Student: What chemical problem does this site pose for a binder?

Tutor: The target, a DUF559 domain-containing protein from Pseudomonadota, presents a helical face where hydrophobic side chains lie among acidic and basic ones. A binder has to cover the greasy parts without leaving buried charges unpartnered. Every structure and verdict here is a prediction, with no experiment behind it.

Student: These are the sequences.

Target: MITGSRETIKRARQLRSEMSVPERLLWQHLRKRPGGFKFRRQHPAGIYVLDFYCARLRLAVEVDGWAHDSVKTIARDRQRSAFLRSQGIATTRIPAKAVLDSVEAVMVRLADICEARADGLLSR

Starting nanobody: EVQLQASGGGFVQPGGSLRLSCAASGYTVSRSTMGWFRQAPGKEREFVSAINSVFGGYTYYADSVKGRFTISRDNSKNTVYLQMNSLRAEDTATYYCAPKRPGGFAGEPSSYAYWGQGTQVTVSS

Computed backbone of the complex, before any changes:
């Protein structure tokens, strides 16, 4: 299972106490081990902290808010994605608005993504 | 060969109820998200409801039917149901069921395959 540096682990612990409303709402469902899949919140991976991570599937689930953002944040997001791909970690990004509008719809989508990921890993 | 048979349609007055069934052969309804769609003449196929079994029963409804329609599944009969209550004239359409492809959105018709023949629902005073 991928993990992070000591500094990243400390940051992940802090971020768990500071989760946004949509992250907390999604976590209320993911913490129940849906379909037997165990998700971890604010999981350290290298220098990055993943919003949610399922190690069995090597799947990260990221809740995206709106950025008020600079070119620097866009470049870091690209570096983050490249690192995760290099580690065999698939990423799915969920708009924060989608979670707020209907967490049930997000859970239906995540269930299908998890099923597809599990099937793909088994057929390798 | 995969076959999906929607049935239970008919003629009903506004405010009435119908229960649609979607029996599958060559496909196990508990393996993926199953969805109901409808299409009125001259209109695009429109999402109605979906049920997912991988996470133990999450359901999703189009806003226009929420609170009036209920999707359910009976795995022993390999059948998905749509209970339609408080029917309105705008619910008139041919109703179709289909399994969802992995990775797609539940509300998008392009995410579904193996469209069978639909069942006609007509709501008229």
């Amino acid at each position: 299972m991928i993990t992070g540096s000591r500094e990243t682990i400390k940051r992940a612990r802090q971020l768990r106490s500071e989760m946004s409303v949509p992250e907390r709402l999604l976590w209320q469902h993911l913490r129940k081990r849906p379909g037997g899949f165990k998700f971890r919140r604010q999981h350290p991976a290298g220098i990055y902290v993943l919003d949610f991570y399922c190690a069995r599937l090597r799947l990260a689930v990221e809740v995206d808010g709106w950025a008020h953002d600079s070119v620097k944040t866009i470049a870091r997001d690209r570096q983050r994605s490249a690192f995760l791909r290099s580690q065999g970690i698939a990423t799915t990004r969920i708009p924060a608005k989608a979670v707020l509008d209907s967490v049930e719809a997000v859970m239906v989508r995540l269930a299908d993504i998890c099923e597809a990921r599990a099937d793909g890993l088994l057929s390798r | 060969e995969v076959q999906l048979q929607a049935s239970g349609g008919g003629f009903v007055q506004p405010g009435g109820s119908l229960r649609l069934s979607c029996a599958a052969s060559g496909y196990t309804v508990s393996r993926s998200t199953m969805g109901w769609f409808r299409q009125a003449p001259g209109k695009e196929r429109e999402f109605v409801s979906a049920i997912n079994s991988v996470f133990g029963g999450y359901t999703y409804y189009a806003d226009s039917v929420k609170g009036r329609f209920t999707i359910s599944r009976d795995n022993s009969k390999n059948t998905v149901y749509l209970q339609m209550n408080s029917l309105r004239a705008e619910d008139t359409a041919t109703y179709y069921c289909a399994p969802k492809r992995p990775g797609g959105f539940a509300g998008e018709p392009s995410s579904y395959a193996y469209w069978g023949q639909g069942t006609q629902v007509t709501v008229s005073s």

Numbering runs sequentially along each chain, with no antibody scheme. What does G103P do in the binder's CDR3?

Tutor: The variant scores far below the starting design, which remains the parent, meaning the best design so far. Gly103 only grazes the target's Asp112 and Ile113, yet with proline no reliable binding pose emerges. Proline restricts the backbone and lacks an amide hydrogen, which this loop may not tolerate.

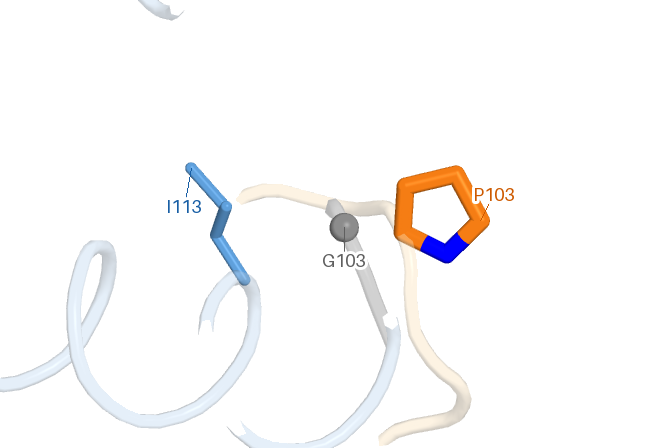
G103P near the target's Ile113, with the old side chain gray, the new one orange and target residues blue. Throughout, dashed lines are the polar contacts of just the one model drawn; only those that persist from model to model count as bonds in the text.

Student: What about F55L and Y58H in CDR2, with F105T in CDR3?

Tutor: Together they are predicted to be strongly deleterious. In the parent, Phe55 fills a hydrophobic patch that includes the target's Pro34, Phe37, Met107 and Leu110. Binder Tyr58 hydrogen bonds to target His29, and binder Phe105 rests against target Arg109. All three side chains shrink and the pose becomes uncertain, but no single substitution can be blamed.

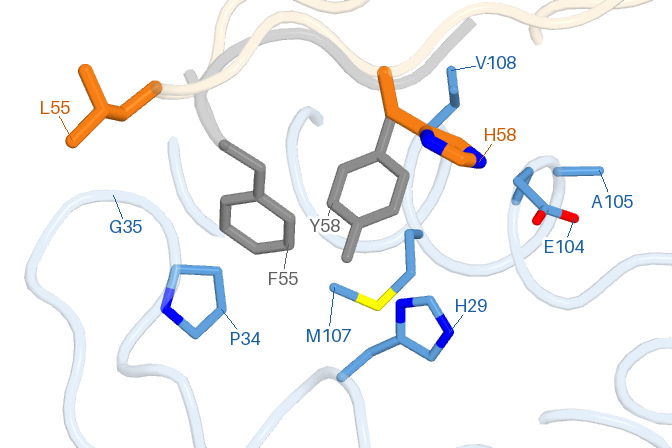
F55L and Y58H with the target's His29, Pro34 and Met107.

Student: And R31K in CDR1, combined with F55I and G103P?

Tutor: The modelled interface deteriorates sharply, leaving no dependable pose. Binder Arg31 merely brushes target Glu115, and lysine keeps its charge, while isoleucine replaces the well-packed ring at 55. Since G103P is very damaging alone, we learn little about the other two.

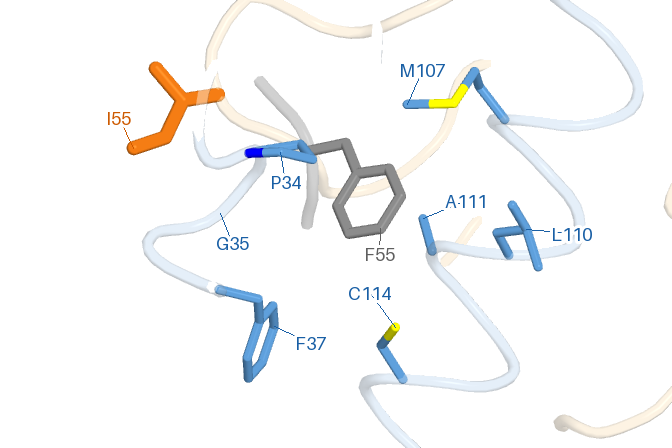
F55I among the target's Pro34, Phe37, Met107 and Leu110.

Student: How does Y58F fare by itself?

Tutor: It scores far below the parent. Tyr58 packs against the target's His29, Glu104 and Met107, and phenylalanine keeps the ring, yet cannot be placed with confidence. Only the hydroxyl is missing, so the hydrogen bond to His29 probably helps anchor this parent.

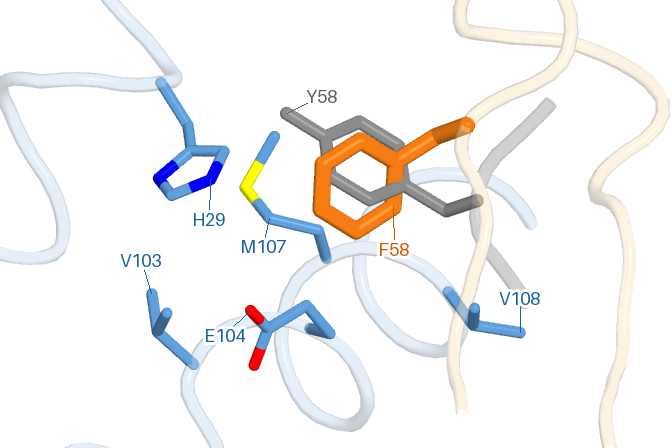
Y58F beside the target's His29, Glu104 and Met107.

Student: What happens with G103D?

Tutor: The modelled interface improves, and this variant becomes the parent. Asp103 makes only glancing contact with target Ala116, but its surroundings shift. Binder Ala106 gains a backbone hydrogen bond to target Asp112 as binder Thr33 loses its bond there, and the framework's Tyr60 reaches target Val108. Aspartate may favor a useful loop shape, since its own contacts explain little.

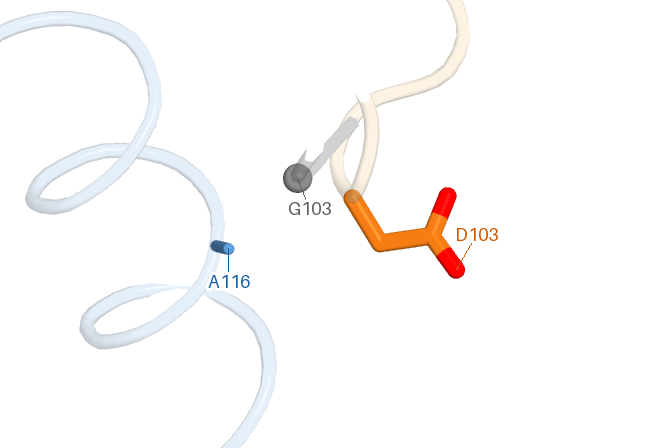
G103D near the target's Ala116.

Student: And the same substitution next door, G104D?

Tutor: That is predicted to destabilize the complex severely. Gly104 lies at the edge of target Asp112, and the variant has no convincing pose. A second carboxylate could repel that acid, or the loop may need glycine's flexibility here.

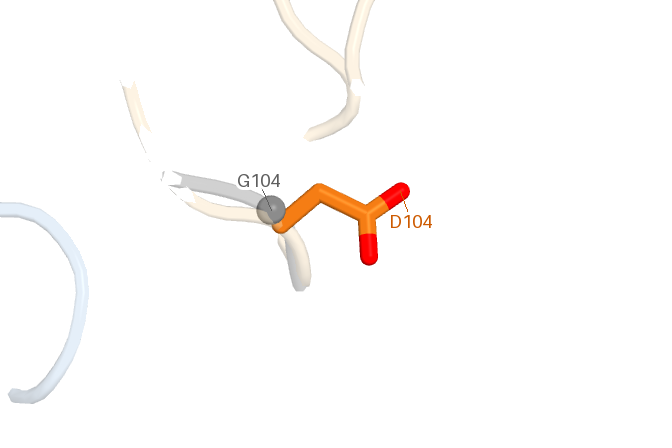
G104D in the binder, with no target residue close enough to be drawn.

Student: What does A106I do, further along CDR3?

Tutor: It scores far below the parent. Ala106 hydrogen bonds to target Asp112 through its backbone, and with isoleucine the pose is no longer trustworthy. A bulky, branched side chain may crowd that close approach.

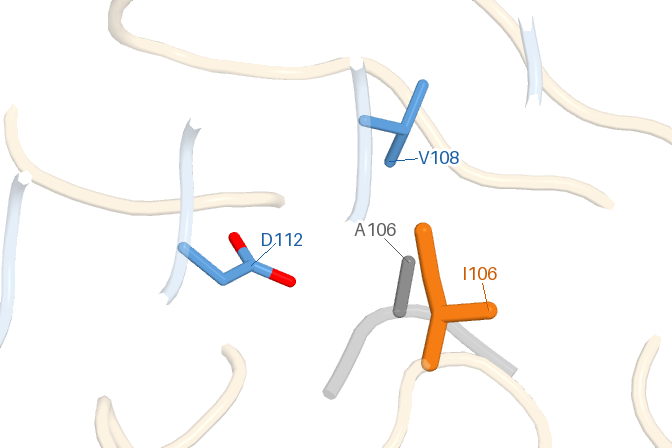
A106I beside the target's Val108 and Asp112.

Student: Suppose Y58F is paired with F105V?

Tutor: The pair is predicted to be highly deleterious, with no settled pose. It removes the binder's hydroxyl near target His29, along with the ring at 105, which in this parent lies on the target's Asp112 and Ile113. Y58F already does badly alone, so valine's share is unknown.

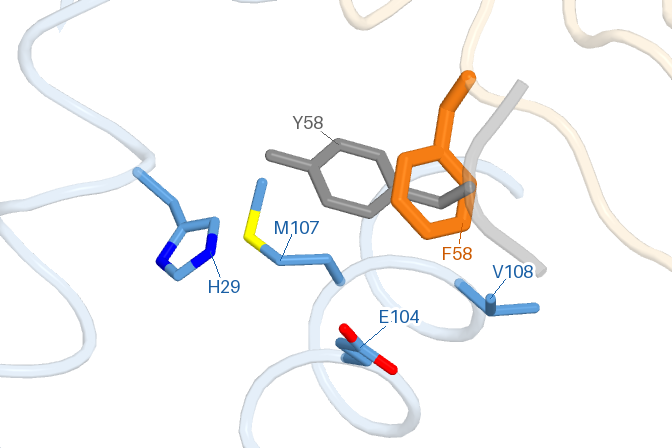
Y58F near the target's His29, Met107 and Val108.

Student: How about R31N with Y58L?

Tutor: The modelled interface deteriorates greatly, although a pose survives. Leu58 packs on the target's Met107 and Val108 but gives up both the packing and the hydrogen bond with His29. Asn31 just skims target Glu115, where arginine had no steady contact in this parent. The loss at 58 is the likelier cause, though it is not isolated.

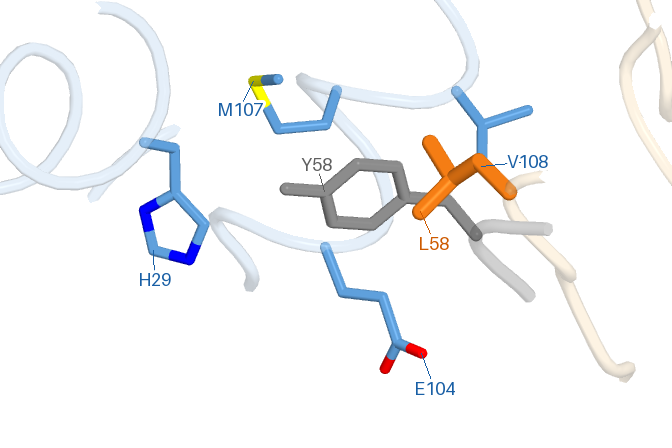
Y58L with the target's His29, Met107 and Val108.

Student: What comes of F105W and G107Q, both in CDR3?

Tutor: They are predicted to stabilize the complex, and both are carried forward. Position 105 leaves the target's Asp112 and Ile113 and settles against its Ile94, Ala98, Val106 and Arg109. A broad indole suits such a spot, covering hydrophobic side chains while lying along an arginine. Gln107 makes faint contact with target Ala105, where glycine had none that lasted. Binder Arg31 also gains a salt bridge to target Asp119, and a backbone bond to target Asp112 passes from binder Ala106 to Thr33. Tryptophan looks like the main contributor, but the substitutions come together.

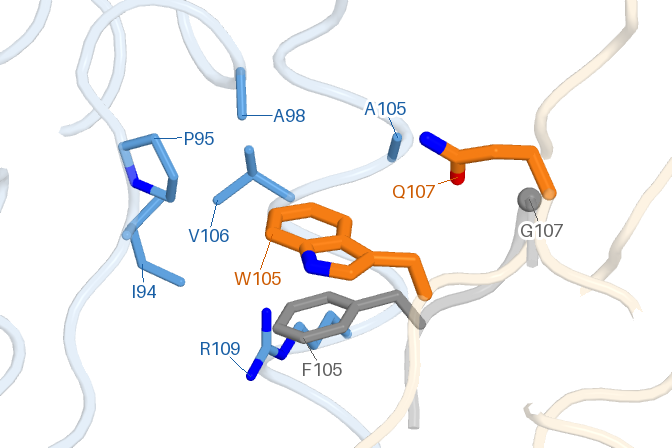
F105W and G107Q with the target's Ile94, Ala98, Ala105, Val106 and Arg109.

Student: And F55M, Y58F and A106R together?

Tutor: This variant scores far below its parent and has no credible pose. Flexible methionine replaces the ring in the hydrophobic patch, the hydroxyl facing target His29 goes, and a long cation replaces an alanine that just reaches target Val108. Any of these could contribute.

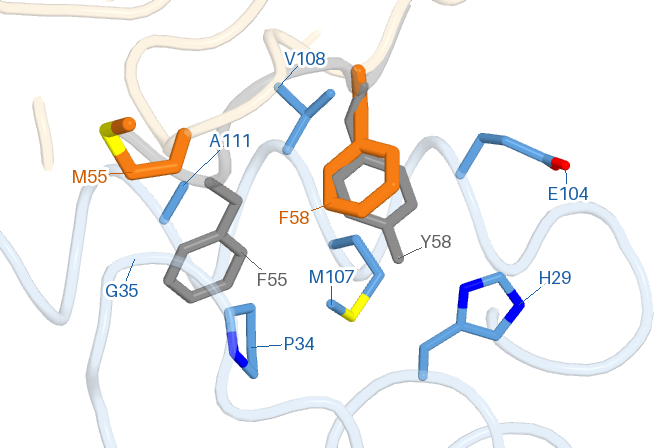
F55M and Y58F near the target's His29, Pro34 and Met107.

Student: What about T33A in CDR1, with S53I and F55L in CDR2?

Tutor: The combination is predicted to be beneficial and becomes the parent. Ala33 keeps the backbone hydrogen bond to target Asp112, though threonine's other bond to it and its packing on target Val108 go. Ile53, like serine, has no lasting target contact. Leu55 sits further along the patch than phenylalanine did, against the target's Gly35, Phe37, Cys114 and Glu115. Binder Tyr58 leaves target His29 and picks up Pro34 and Val108, while binder Asn52 gains a hydrogen bond to the backbone of that valine. The salt bridge to target Asp119 is lost.

CDR2 appears to reseat as a unit, so no substitution gets sole credit. The His29 bond is evidently dispensable in this arrangement, and F55L, earlier part of a poor combination, can belong to a good one.

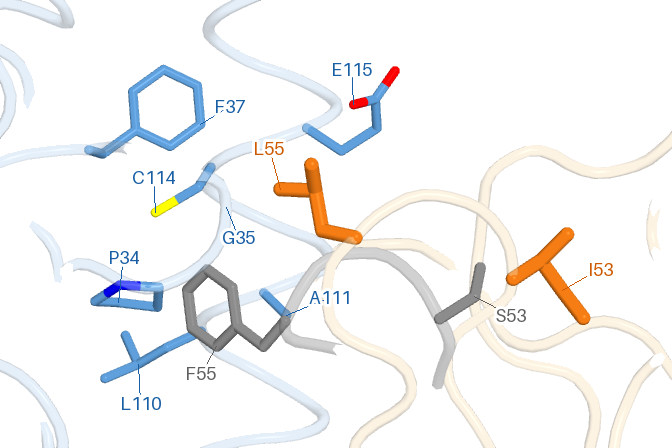
F55L and S53I with the target's Gly35, Phe37, Cys114 and Glu115.

Student: What does P102D do in CDR3?

Tutor: It is predicted to destabilize the complex considerably. Pro102 packs against the target's Asp112 and Ala116, whereas aspartate scarcely reaches Asp112. Binder Asp103 gains packing on target Ile113, but binder Asn52 loses its bond to the target backbone. Trading a rigid, nonpolar ring for an acid beside another acid plausibly costs both shape and electrostatics.

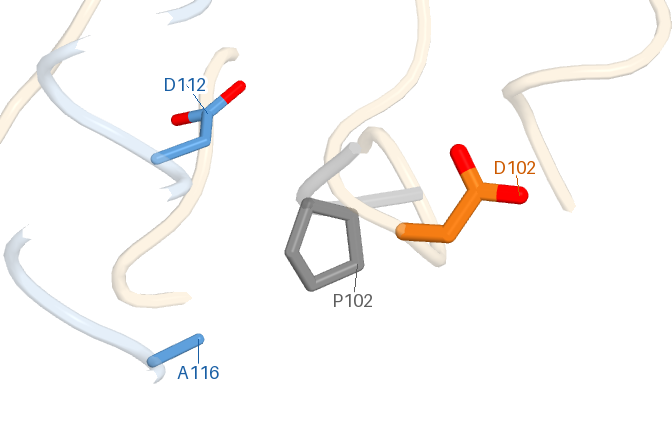
P102D beside the target's Asp112 and Ala116.

Student: And S32I in CDR1, with L55M and Y58M?

Tutor: The modelled interface deteriorates markedly. Met55 has no steady hold on the target, Met58 retains much of tyrosine's packing but loses target Val108, and Ile32 gives up serine's light contact with target Asp112. Binder Ile53 now engages Asp112 and Glu115 on the target, but binder Ala33 and Asn52 lose their hydrogen bonds. The new contacts apparently cannot make up for those bonds and the lost leucine packing.

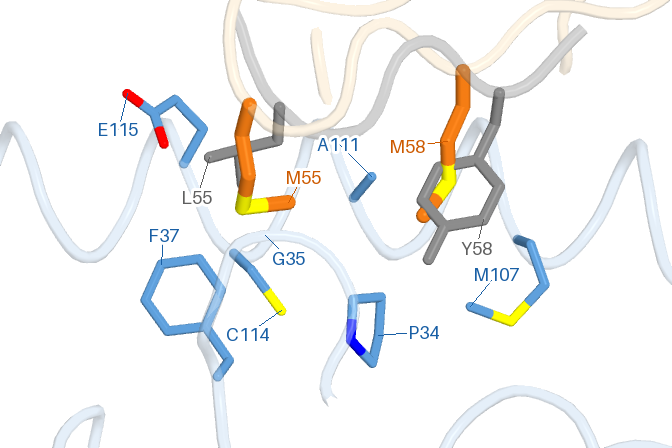
Y58M and L55M near the target's Pro34, Phe37, Met107 and Cys114.

Student: What if D103G restores the original glycine?

Tutor: The reversion scores far below the parent. Either residue makes a backbone hydrogen bond to target Arg109, so the local contacts don't explain the drop. The bond from binder Asn52 to the target's Val108 backbone disappears, which fits the idea that aspartate helps the wider interface indirectly.

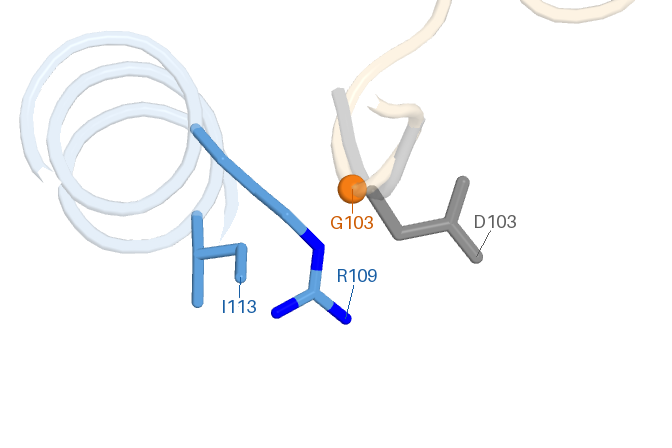
D103G near the target's Arg109 and Ile113.

Student: How does W105L fare?

Tutor: It is predicted to be strongly deleterious. Trp105 spans the target's Ala98, Ala105, Val106 and Arg109, and leucine yields no assured pose. Leucine is hydrophobic too, so the indole's size and flat face probably matter.

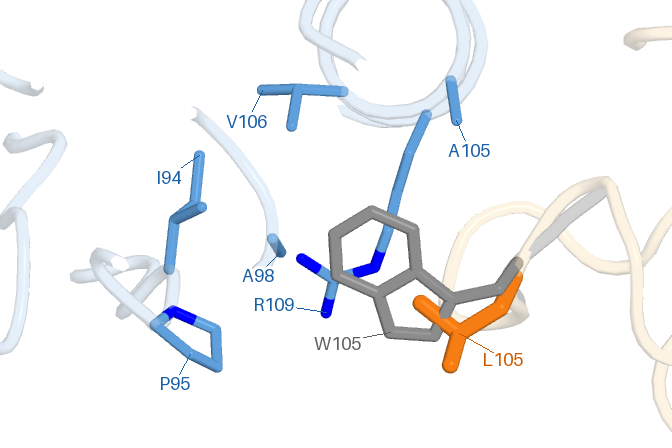
W105L among the target's Ala98, Ala105, Val106 and Arg109.

Student: Which design comes out best overall?

Tutor: The one carrying T33A, S53I, F55L, G103D, F105W and G107Q. It scores far above the start, and its interface is predicted with confidence.

Final nanobody: EVQLQASGGGFVQPGGSLRLSCAASGYTVSRSAMGWFRQAPGKEREFVSAINIVLGGYTYYADSVKGRFTISRDNSKNTVYLQMNSLRAEDTATYYCAPKRPDGWAQEPSSYAYWGQGTQVTVSS

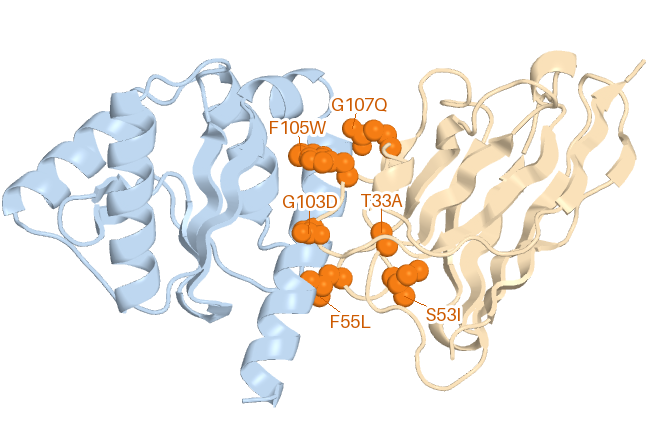
The final complex, with the target pale blue, the binder pale orange and side chains that differ from the start as orange spheres.

Student: So what does this target want from a binder?

Tutor: The predictions favor hydrophobic packing on either side of a polar center. On one side, a large aromatic at binder position 105, best as tryptophan, covers the target's Ala98, Val106 and Arg109. On the other, binder Leu55 meets target Phe37 and Cys114, while binder Tyr58 covers target Pro34, Met107 and Val108. Every variant that replaces this tyrosine scores much worse.

At the center, target Asp112 takes a salt bridge from binder Lys100 and hydrogen bonds from binder Asn52 and the Ala33 backbone. Asn52 also bonds to the target's Val108 backbone, and binder Arg31 pairs with target Glu115.

In CDR3, the predictions favor proline at 102, aspartate at 103, glycine at 104 and a small residue at 106. They disfavor acids at 102 or 104 near the target's Asp112, proline at 103, branched bulk at 106 and a smaller aliphatic side chain at 105.